The target is a reverse transcriptase zinc-binding domain-containing protein from Nicotiana.

Target sequence: MYKALQGEFQKVTWRCLVCNNKGMPKCIFILRLAIQDRLATKERLARWGLVDETLCTMCHRNNETMHHLFFDCDYSNEIWQKLLSWQGVMKRKKQWKEEVQWAEKKAAGKSAGAEIYRMVLTATVYHIWQARNSIIFQKKQVNAQSIVKTIVQEMHIRAQNCKKKKKTGYLSK

Starting minibinder: MRADRRDRERLRRAAEELREFLIRRRPGSRGPFGPDDAEDIVEQFLDFFSDLPPEALPAVRRRLLRLLEARA

Here is the predicted structure of the unmutated complex.
Amino acid sequence: MYKALQGEFQKVTWRCLVCNNKGMPKCIFILRLAIQDRLATKERLARWGLVDETLCTMCHRNNETMHHLFFDCDYSNEIWQKLLSWQGVMKRKKQWKEEVQWAEKKAAGKSAGAEIYRMVLTATVYHIWQARNSIIFQKKQVNAQSIVKTIVQEMHIRAQNCKKKKKTGYLSK
Amino acid sequence: MRADRRDRERLRRAAEELREFLIRRRPGSRGPFGPDDAEDIVEQFLDFFSDLPPEALPAVRRRLLRLLEARA
């Protein structure tokens, strides 16, 4: 799978978000699918007739689409806004395609802040997707605040193992 | 071994949860759905259960693909 996807993506502008990402391979895999609009959301499954209702299982207010999951849903928006605030990132936009474009423009470089932003984005997409799957396949709800705490803890651990922890104030907290 | 039995039970339950989540495709509401789409769904589902032993994954993948093909 990865080799075929890599060949298709060498010409796309978001390639550096995936290839220059120090996140876990599983999380990067899910981010890549999200960027390509290939996550098996209920809306996508409904196009194939494999499900007949598409309500978001996390907020119960709108259909589960890519744009809803990342990050229009009240559940996912709470998580993402807290993590943006934790990093000191000031921005207003919430539509998924614009989130990818912003990250490509502002977080593609080699600075510690850019690397942390990419890792946080990657972890956030992954944990939201896993929370959605936990509700559907395990009937287990995952608290939004616990996801935020988990991601912050993951970033602290990674910064302690990374020689770049002295260059960022994000992880001292 | 005990790990193998526990893993097989988890895989059986996971496949059943996927079966219960999906409906049989409705006549007249079909969109294009091919082997690549089925493979994408299966890989995402296997990623969720990624603590499975690597040697079990090919058999589970094939079972899940057959499930999706039967619904196509």
């Amino acid at each position: 799978m990865y080799k075929a996807l890599q060949g298709e993506f060498q010409k796309v502008t978001w390639r550096c978000l995936v290839c220059n990402n120090k996140g876990m391979p599983k999380c990067i895999f899910i981010l890549r699918l999200a960027i390509q609009d290939r996550l098996a959301t209920k809306e996508r499954l409904a196009r194939w007739g494999l499900v007949d209702e598409t309500l978001c299982t996390m907020c119960h207010r709108n259909n589960e689409t890519m744009h809803h999951l990342f990050f229009d849903c009240d559940y996912s928006n709470e998580i993402w806004q807290k993590l943006l605030s934790w990093q000191g990132v000031m921005k207003r936009k919430k539509q998924w395609k614009e989130e990818v474009q912003w990250a490509e423009k502002k977080a593609a470089g080699k600075s510690a802040g850019a690397e942390i932003y990419r890792m946080v984005l990657t972890a956030t997409v992954y944990h939201i997707w896993q929370a959605r799957n936990s509700i559907i396949f395990q009937k287990k709800q995952v608290n939004a605040q616990s996801i935020v705490k988990t991601i912050v803890q993951e970033m602290h651990i990674r910064a302690q193992n990374c020689k770049k922890k002295k260059k960022t104030g994000y992880l001292s907290k | 071994m005990r790990a193998d039995r526990r893993d097989r039970e988890r895989l059986r339950r996971a496949a059943e949860e996927l079966r219960e989540f999906l409906i049989r495709r409705r006549p007249g509401s079909r969109g294009p759905f091919g082997p690549d789409d089925a493979e994408d769904i299966v890989e995402q589902f296997l990623d969720f259960f990624s603590d499975l032993p690597p040697e079990a994954l090919p058999a589970v993948r094939r079972r899940l693909l057959r499930l999706l093909e039967a619904r196509a």

All structures and binding outcomes here are computed predictions, with no measurements behind them.

The first mutant combines R25Y and F33H in the loop after the binder's first helix. R25 hydrogen-bonds to the backbone of target W48, and F33 rests against target W48 and L50. Predicted binding is greatly reduced, and the starting design remains the parent sequence, the one on which further changes are made. The mutant cannot be placed reliably on the target, so its contacts are unknown. Histidine may be too polar for this hydrophobic patch, or tyrosine may miss the backbone bond.

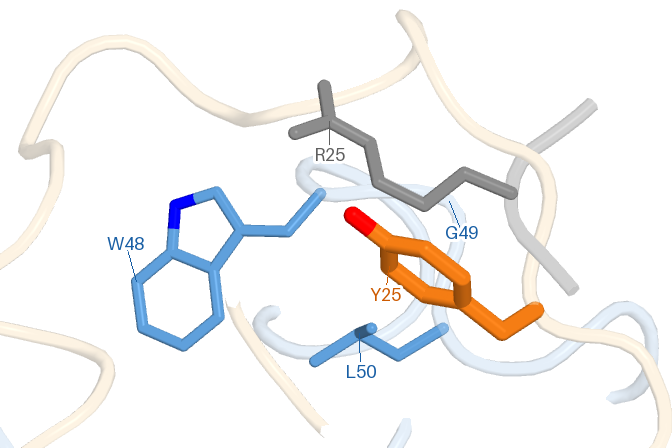
R25Y near target W48, G49 and L50, with the old side chain in gray, the new one in orange and target residues in blue. Only one of the repeated predictions is pictured each time, with dashes for its possible hydrogen bonds; the text counts only contacts that most of the models share.

Next come F21L, L22Y and D40E. In binder helix 1, F21 touches target K42, L45, V51, I136 and F137. Loop residue L22 meets target L50, and D40 in helix 2 forms a salt bridge with target R38. Predicted affinity falls sharply, so the parent sequence stays. With no dependable model of the complex, the loss cannot be assigned to the smaller side chain at 21, the bulkier one at 22 or the longer acid at 40.

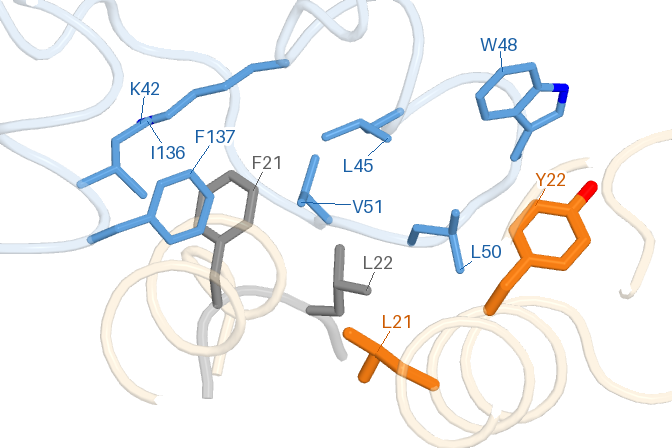
F21L and L22Y, laid onto the parent's pose, near target L45, L50, V51 and F137.

Q44L in binder helix 2 is paired with R71K in helix 3. Q44 lies against target L33, L39 and A40 and hydrogen-bonds to the backbone of target R38 and A40, while R71 only grazes target L50. This mutant is dropped, with much weaker predicted binding and no trustworthy placement. Leucine's side chain cannot make glutamine's hydrogen bonds, which makes Q44L the likelier cause, though it is not tested alone.

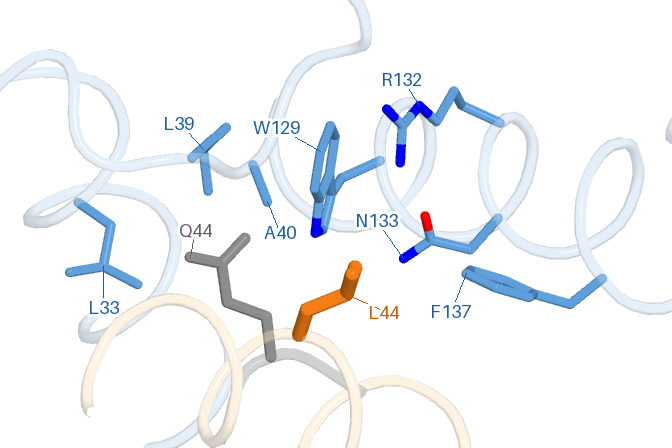
Q44L among target L33, L39, A40 and neighboring residues.

The binder's L18, in helix 1, contacts target F137, and its D37, in helix 2, lies against target W48. Changing them together, as L18Y and D37R, greatly reduces predicted binding, and neither change is kept. No reliable complex emerges. Both replacements are larger and one reverses a charge, so crowding or repulsion from nearby target R44 is possible.

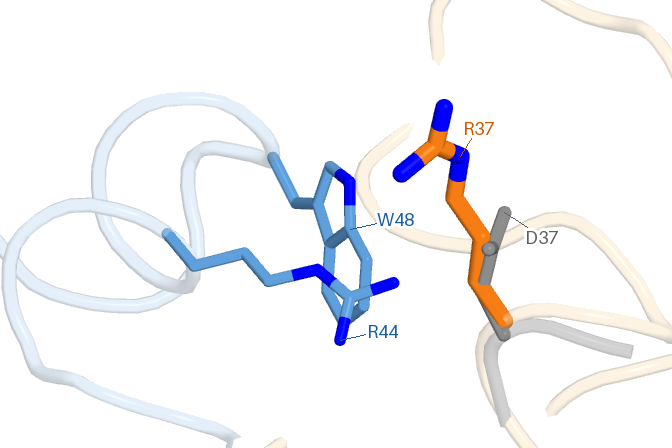
D37R beside target R44 and W48.

Another mutant carries F21I, L22M and E43W. Binder F21 and L22 cover the hydrophobic surface around target L50 and V51, while E43 in helix 2 brushes target F29. Predicted affinity drops steeply, leaving the parent sequence in place. The modelled arrangement is too uncertain to explain why, although a beta-branched isoleucine in a helix and a bulky tryptophan at the interface edge could each be awkward.

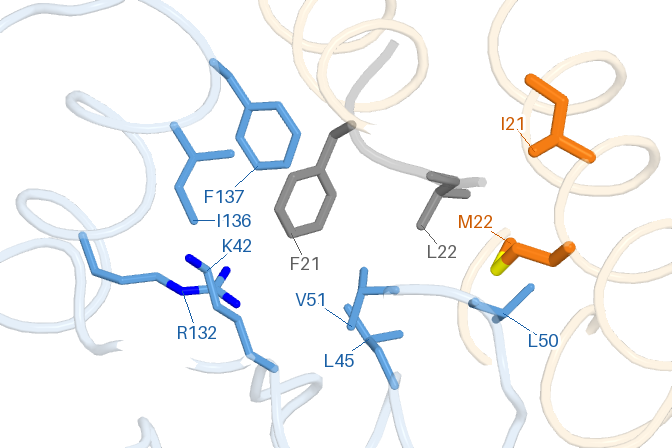
F21I and L22M, superposed on the parent's pose, with target L45, L50, V51 and I136.

E17V, L18T and L22A alter binder helix 1 and the loop beyond it. E17 and L18 both touch target F137, E17 also pairs with target K139, and L22 contacts target L50. The result is a large loss of predicted binding, and the mutant is set aside. There is no credible pose to inspect, but replacing two leucines with smaller residues, one of them polar, plausibly removes useful hydrophobic packing.

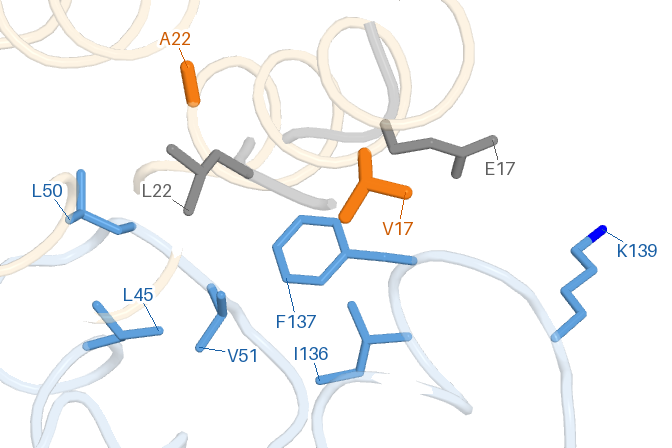
E17V and L22A near target L50, F137 and K139.

G31E adds a side chain to the binder loop, where glycine only skims target R47 and W48. It comes with D40L, which replaces the acid paired with target R38. Predicted binding is improved, and this mutant becomes the parent sequence. E31 now lies against target R47 and W48 and forms a salt bridge with R47, while L40 contacts target L33 and R38. The glutamate probably helps fasten the loop, and leucine can use the nonpolar stem of the arginine in place of its charge. Either change, or both, could supply the gain.

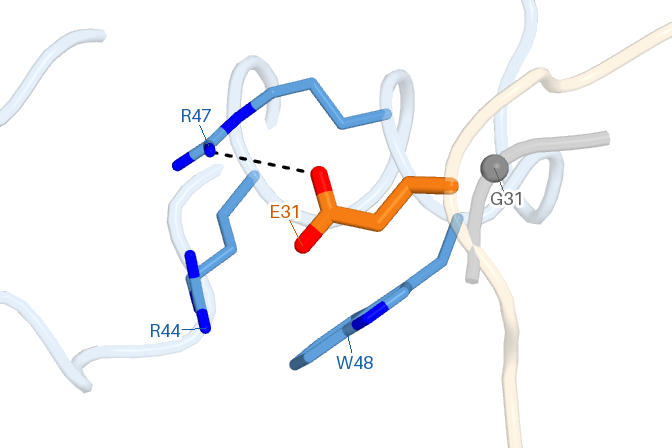
G31E with target R44, R47 and W48.

On this new parent, F21V shortens the binder side chain that reaches from target V51 to F137, and R26S replaces a loop residue in faint contact with target G49. Predicted affinity falls a long way, and both changes are discarded. Neither new residue keeps a stable hold on the target, and the binder shifts. Its D37 and D51 form salt bridges with target R38 and K26, respectively, but E17 and L18 leave target F137, and the bridge to target K139 is lost. Valine may be too short, or too poor a helix former, to keep helix 1 seated.

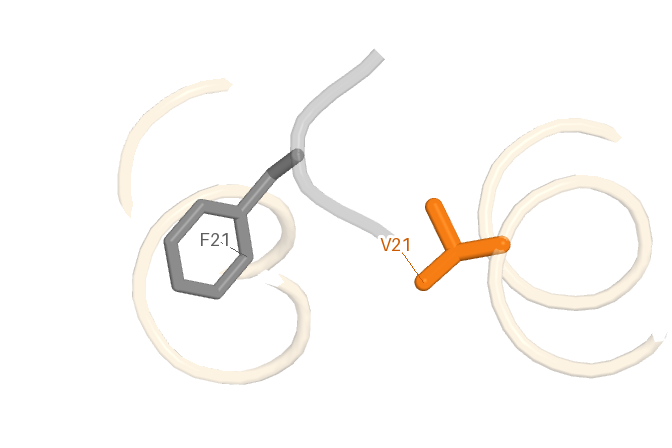
F21V, with the parent binder laid onto the mutant's pose.

D47R and S50I lie around the end of binder helix 2, where D47 touches target F29 and I30 and S50 hydrogen-bonds to target K26. The pair reduces predicted binding and is not carried forward. R47 retains only the contact with target F29, and I50 has no lasting partner. In a shifted pose, binder D51 reaches target K26 and Y126, but helix 1 again loses contacts with target F137 and K139. A positive charge near target K26 may be unfavorable, as may the loss of the serine's hydrogen bond.

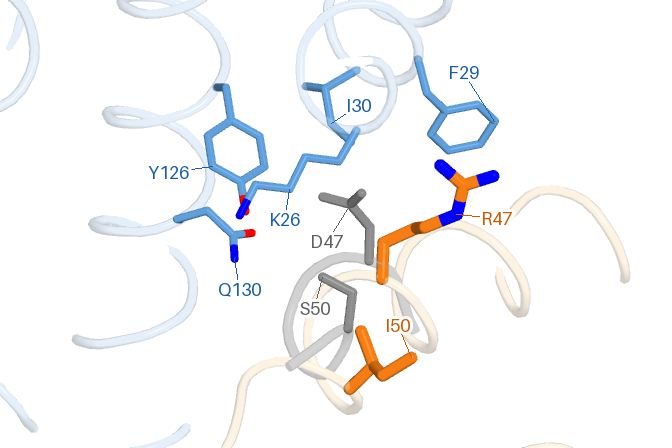
D47R and S50I near target K26, F29, I30 and Y126.

E17A, S29A and D47H are then made together. In the parent, E17 contacts target F137 and K139, loop residue S29 hydrogen-bonds to the backbone of target R47, and D47 sits against target F29 and I30. Predicted affinity rises, and all three changes enter the parent sequence. H47 hydrogen-bonds to the backbone of target K26 and nestles among K26, F29, I30 and Y126. A17 still touches target F137 despite losing the salt bridge, and A29 meets target W48. Binder R26 and R30 gain backbone hydrogen bonds to target G49 and R47, although E31 lets go of target W48. The histidine ring seems well suited to its partly aromatic surroundings, but a better seated loop could matter as much.

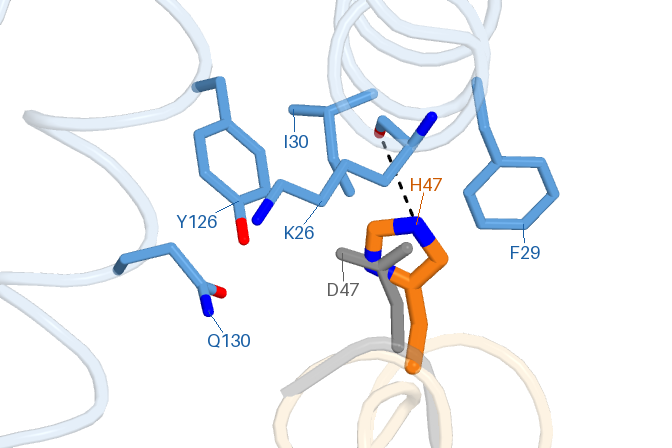
D47H among target K26, F29, I30, Y126 and Q130.

The next changes are R25K and I41M. Binder R25 bonds to the backbone of target W48 and lies along G49 and L50, while I41 in helix 2 contacts target L45 and W48. Predicted binding is severely reduced, so the parent sequence is retained. K25 finds no steady partner. M41 reaches target A40 and L50 as well as L45 and W48, yet the binder moves and its A17 and L18 lose target F137. Lysine may be unable to stand in for arginine's broad guanidinium group, or methionine may push the binder out of position. More contacts at one residue need not mean a better interface.

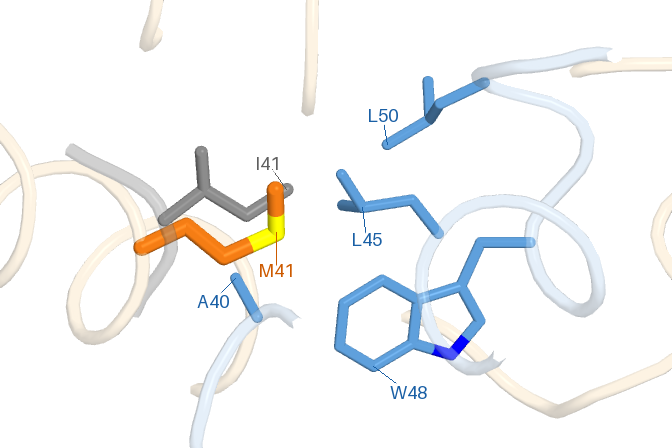
I41M with target A40, L45, W48 and L50.

L40E and F45E put two acids on binder helix 2, where L40 touches target R38 and F45 touches target F137. Predicted binding is essentially unchanged, and the parent sequence stands. E40 forms salt bridges with target R38 and R44. E45 pairs with target R132, hydrogen-bonds to N133 and still touches F137. Other contacts come and go, with binder F21 losing target F137 and I41 losing target L45. The new charge pairs may only just repay the lost packing and the cost of stripping water from the acids.

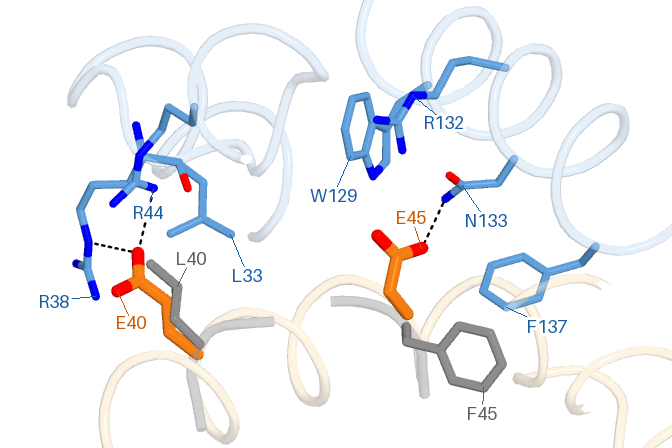
L40E and F45E near target R38, R44, R132, N133 and F137.

F21L returns, this time with R30E. Binder F21 spans target K42, L45, V51, I136 and F137, and loop residue R30 shares a backbone hydrogen bond with target R47. The mutant improves predicted binding and takes over as the parent sequence. E30 keeps the backbone bond and also rests against target R47, and swapping a positive charge for a negative one beside that arginine is probably favorable. L21 touches only target V51, so its contacts do not explain the gain. Leucine is evidently acceptable here, which suggests that the earlier loss with F21L depended on its companion changes or on the older parent.

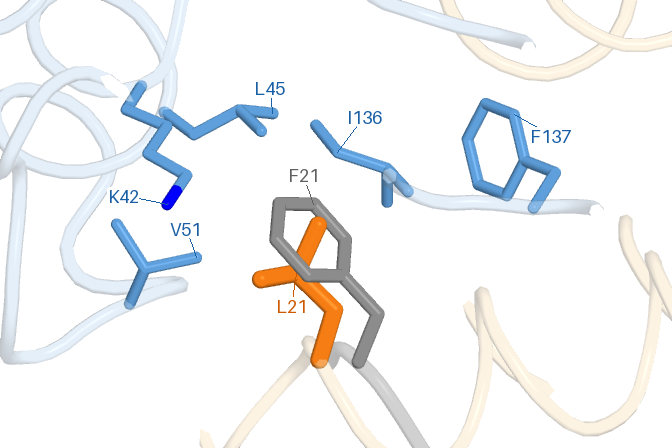
F21L with target K42, L45, V51, I136 and F137.

A14G removes a methyl group that touches target F137 from binder helix 1, and R24P replaces a loop residue that only just reaches target G49. Predicted affinity rises, and both changes are kept. G14 and P24 make only glancing contact with those same target residues, while binder F49 newly meets target F137. The direct contacts explain little. Proline might stiffen the loop in a useful shape, and glycine might let the helices settle differently around target F137.

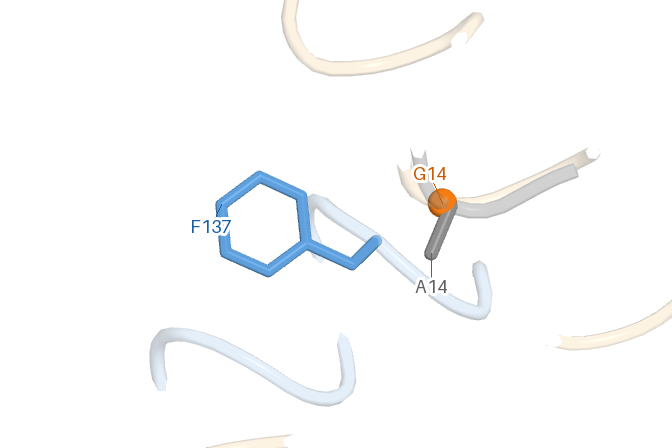
A14G beside target F137.

R13K is combined with D51Q. Binder R13, in helix 1, lightly touches target F137, and D51, in the loop after helix 2, has no consistent target contact. Predicted binding is much reduced, and neither change is adopted. Q51 gains a hydrogen bond to target Y126, while K13 makes no stable contact. Elsewhere, binder L18 loses target F137, and I23 loses both its packing and its backbone bond with target L50, which L22 now touches. These losses may account for the fall, but how the changes cause them is unclear.

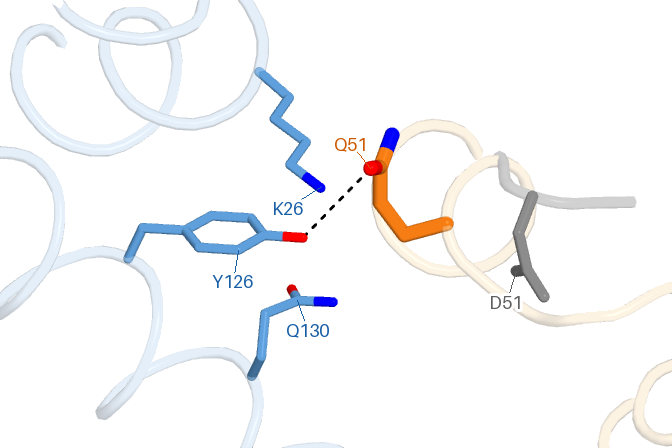
D51Q near target K26, Y126 and Q130.

The best design overall carries A14G, E17A, F21L, R24P, S29A, R30E, G31E, D40L and D47H. Its predicted binding is far better than that of the starting design, and its interface is modelled with confidence.

Final sequence: MRADRRDRERLRRGAEALRELLIPRRPGAEEPFGPDDAELIVEQFLHFFSDLPPEALPAVRRRLLRLLEARA

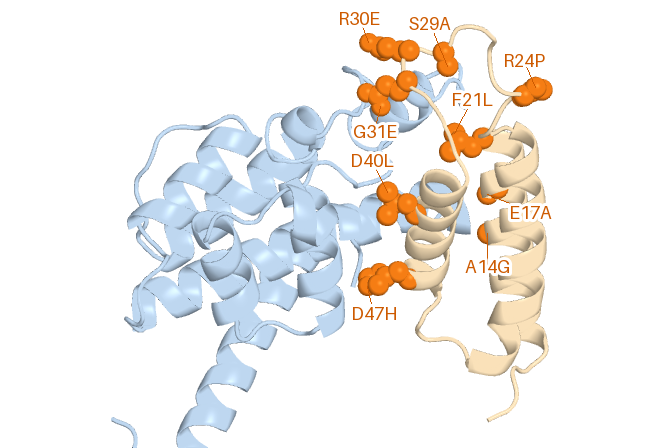
The final complex, with the target in pale blue, the binder in pale orange and side chains that differ from the start as orange spheres.

The predictions favor a binder whose loop follows the target's backbone from R47 to L50, hydrogen-bonding through binder I23, R25, R26, E30, E31 and P32. Acids at binder positions 30 and 31 suit the nearby target R44 and R47. Nonpolar side chains cover two neighboring patches: binder A29, F33 and I41 meet target W48, and binder A17, L18, F45, F48 and F49 surround target F137. Along helix 2, the favored residues are leucine at 40, glutamine at 44 for its bonds to the target backbone, and histidine at 47 against target K26, F29, I30 and Y126. Binder position 21 accepts leucine or phenylalanine, and glycine at 14 with proline at 24 is favored as a pair.

What to avoid is less certain, because every mutant carries more than one change. The predictions disfavor mutants that replace binder R25 or Q44, put a beta-branched residue at 21, alter L18, L22, F33 or I41, or place arginine at 37 or 47. Even the mild-looking pair R13K and D51Q is costly. Extra salt bridges do not by themselves ensure higher predicted affinity, and new contacts are favored when the loop stays seated and helix 1 stays against target F137.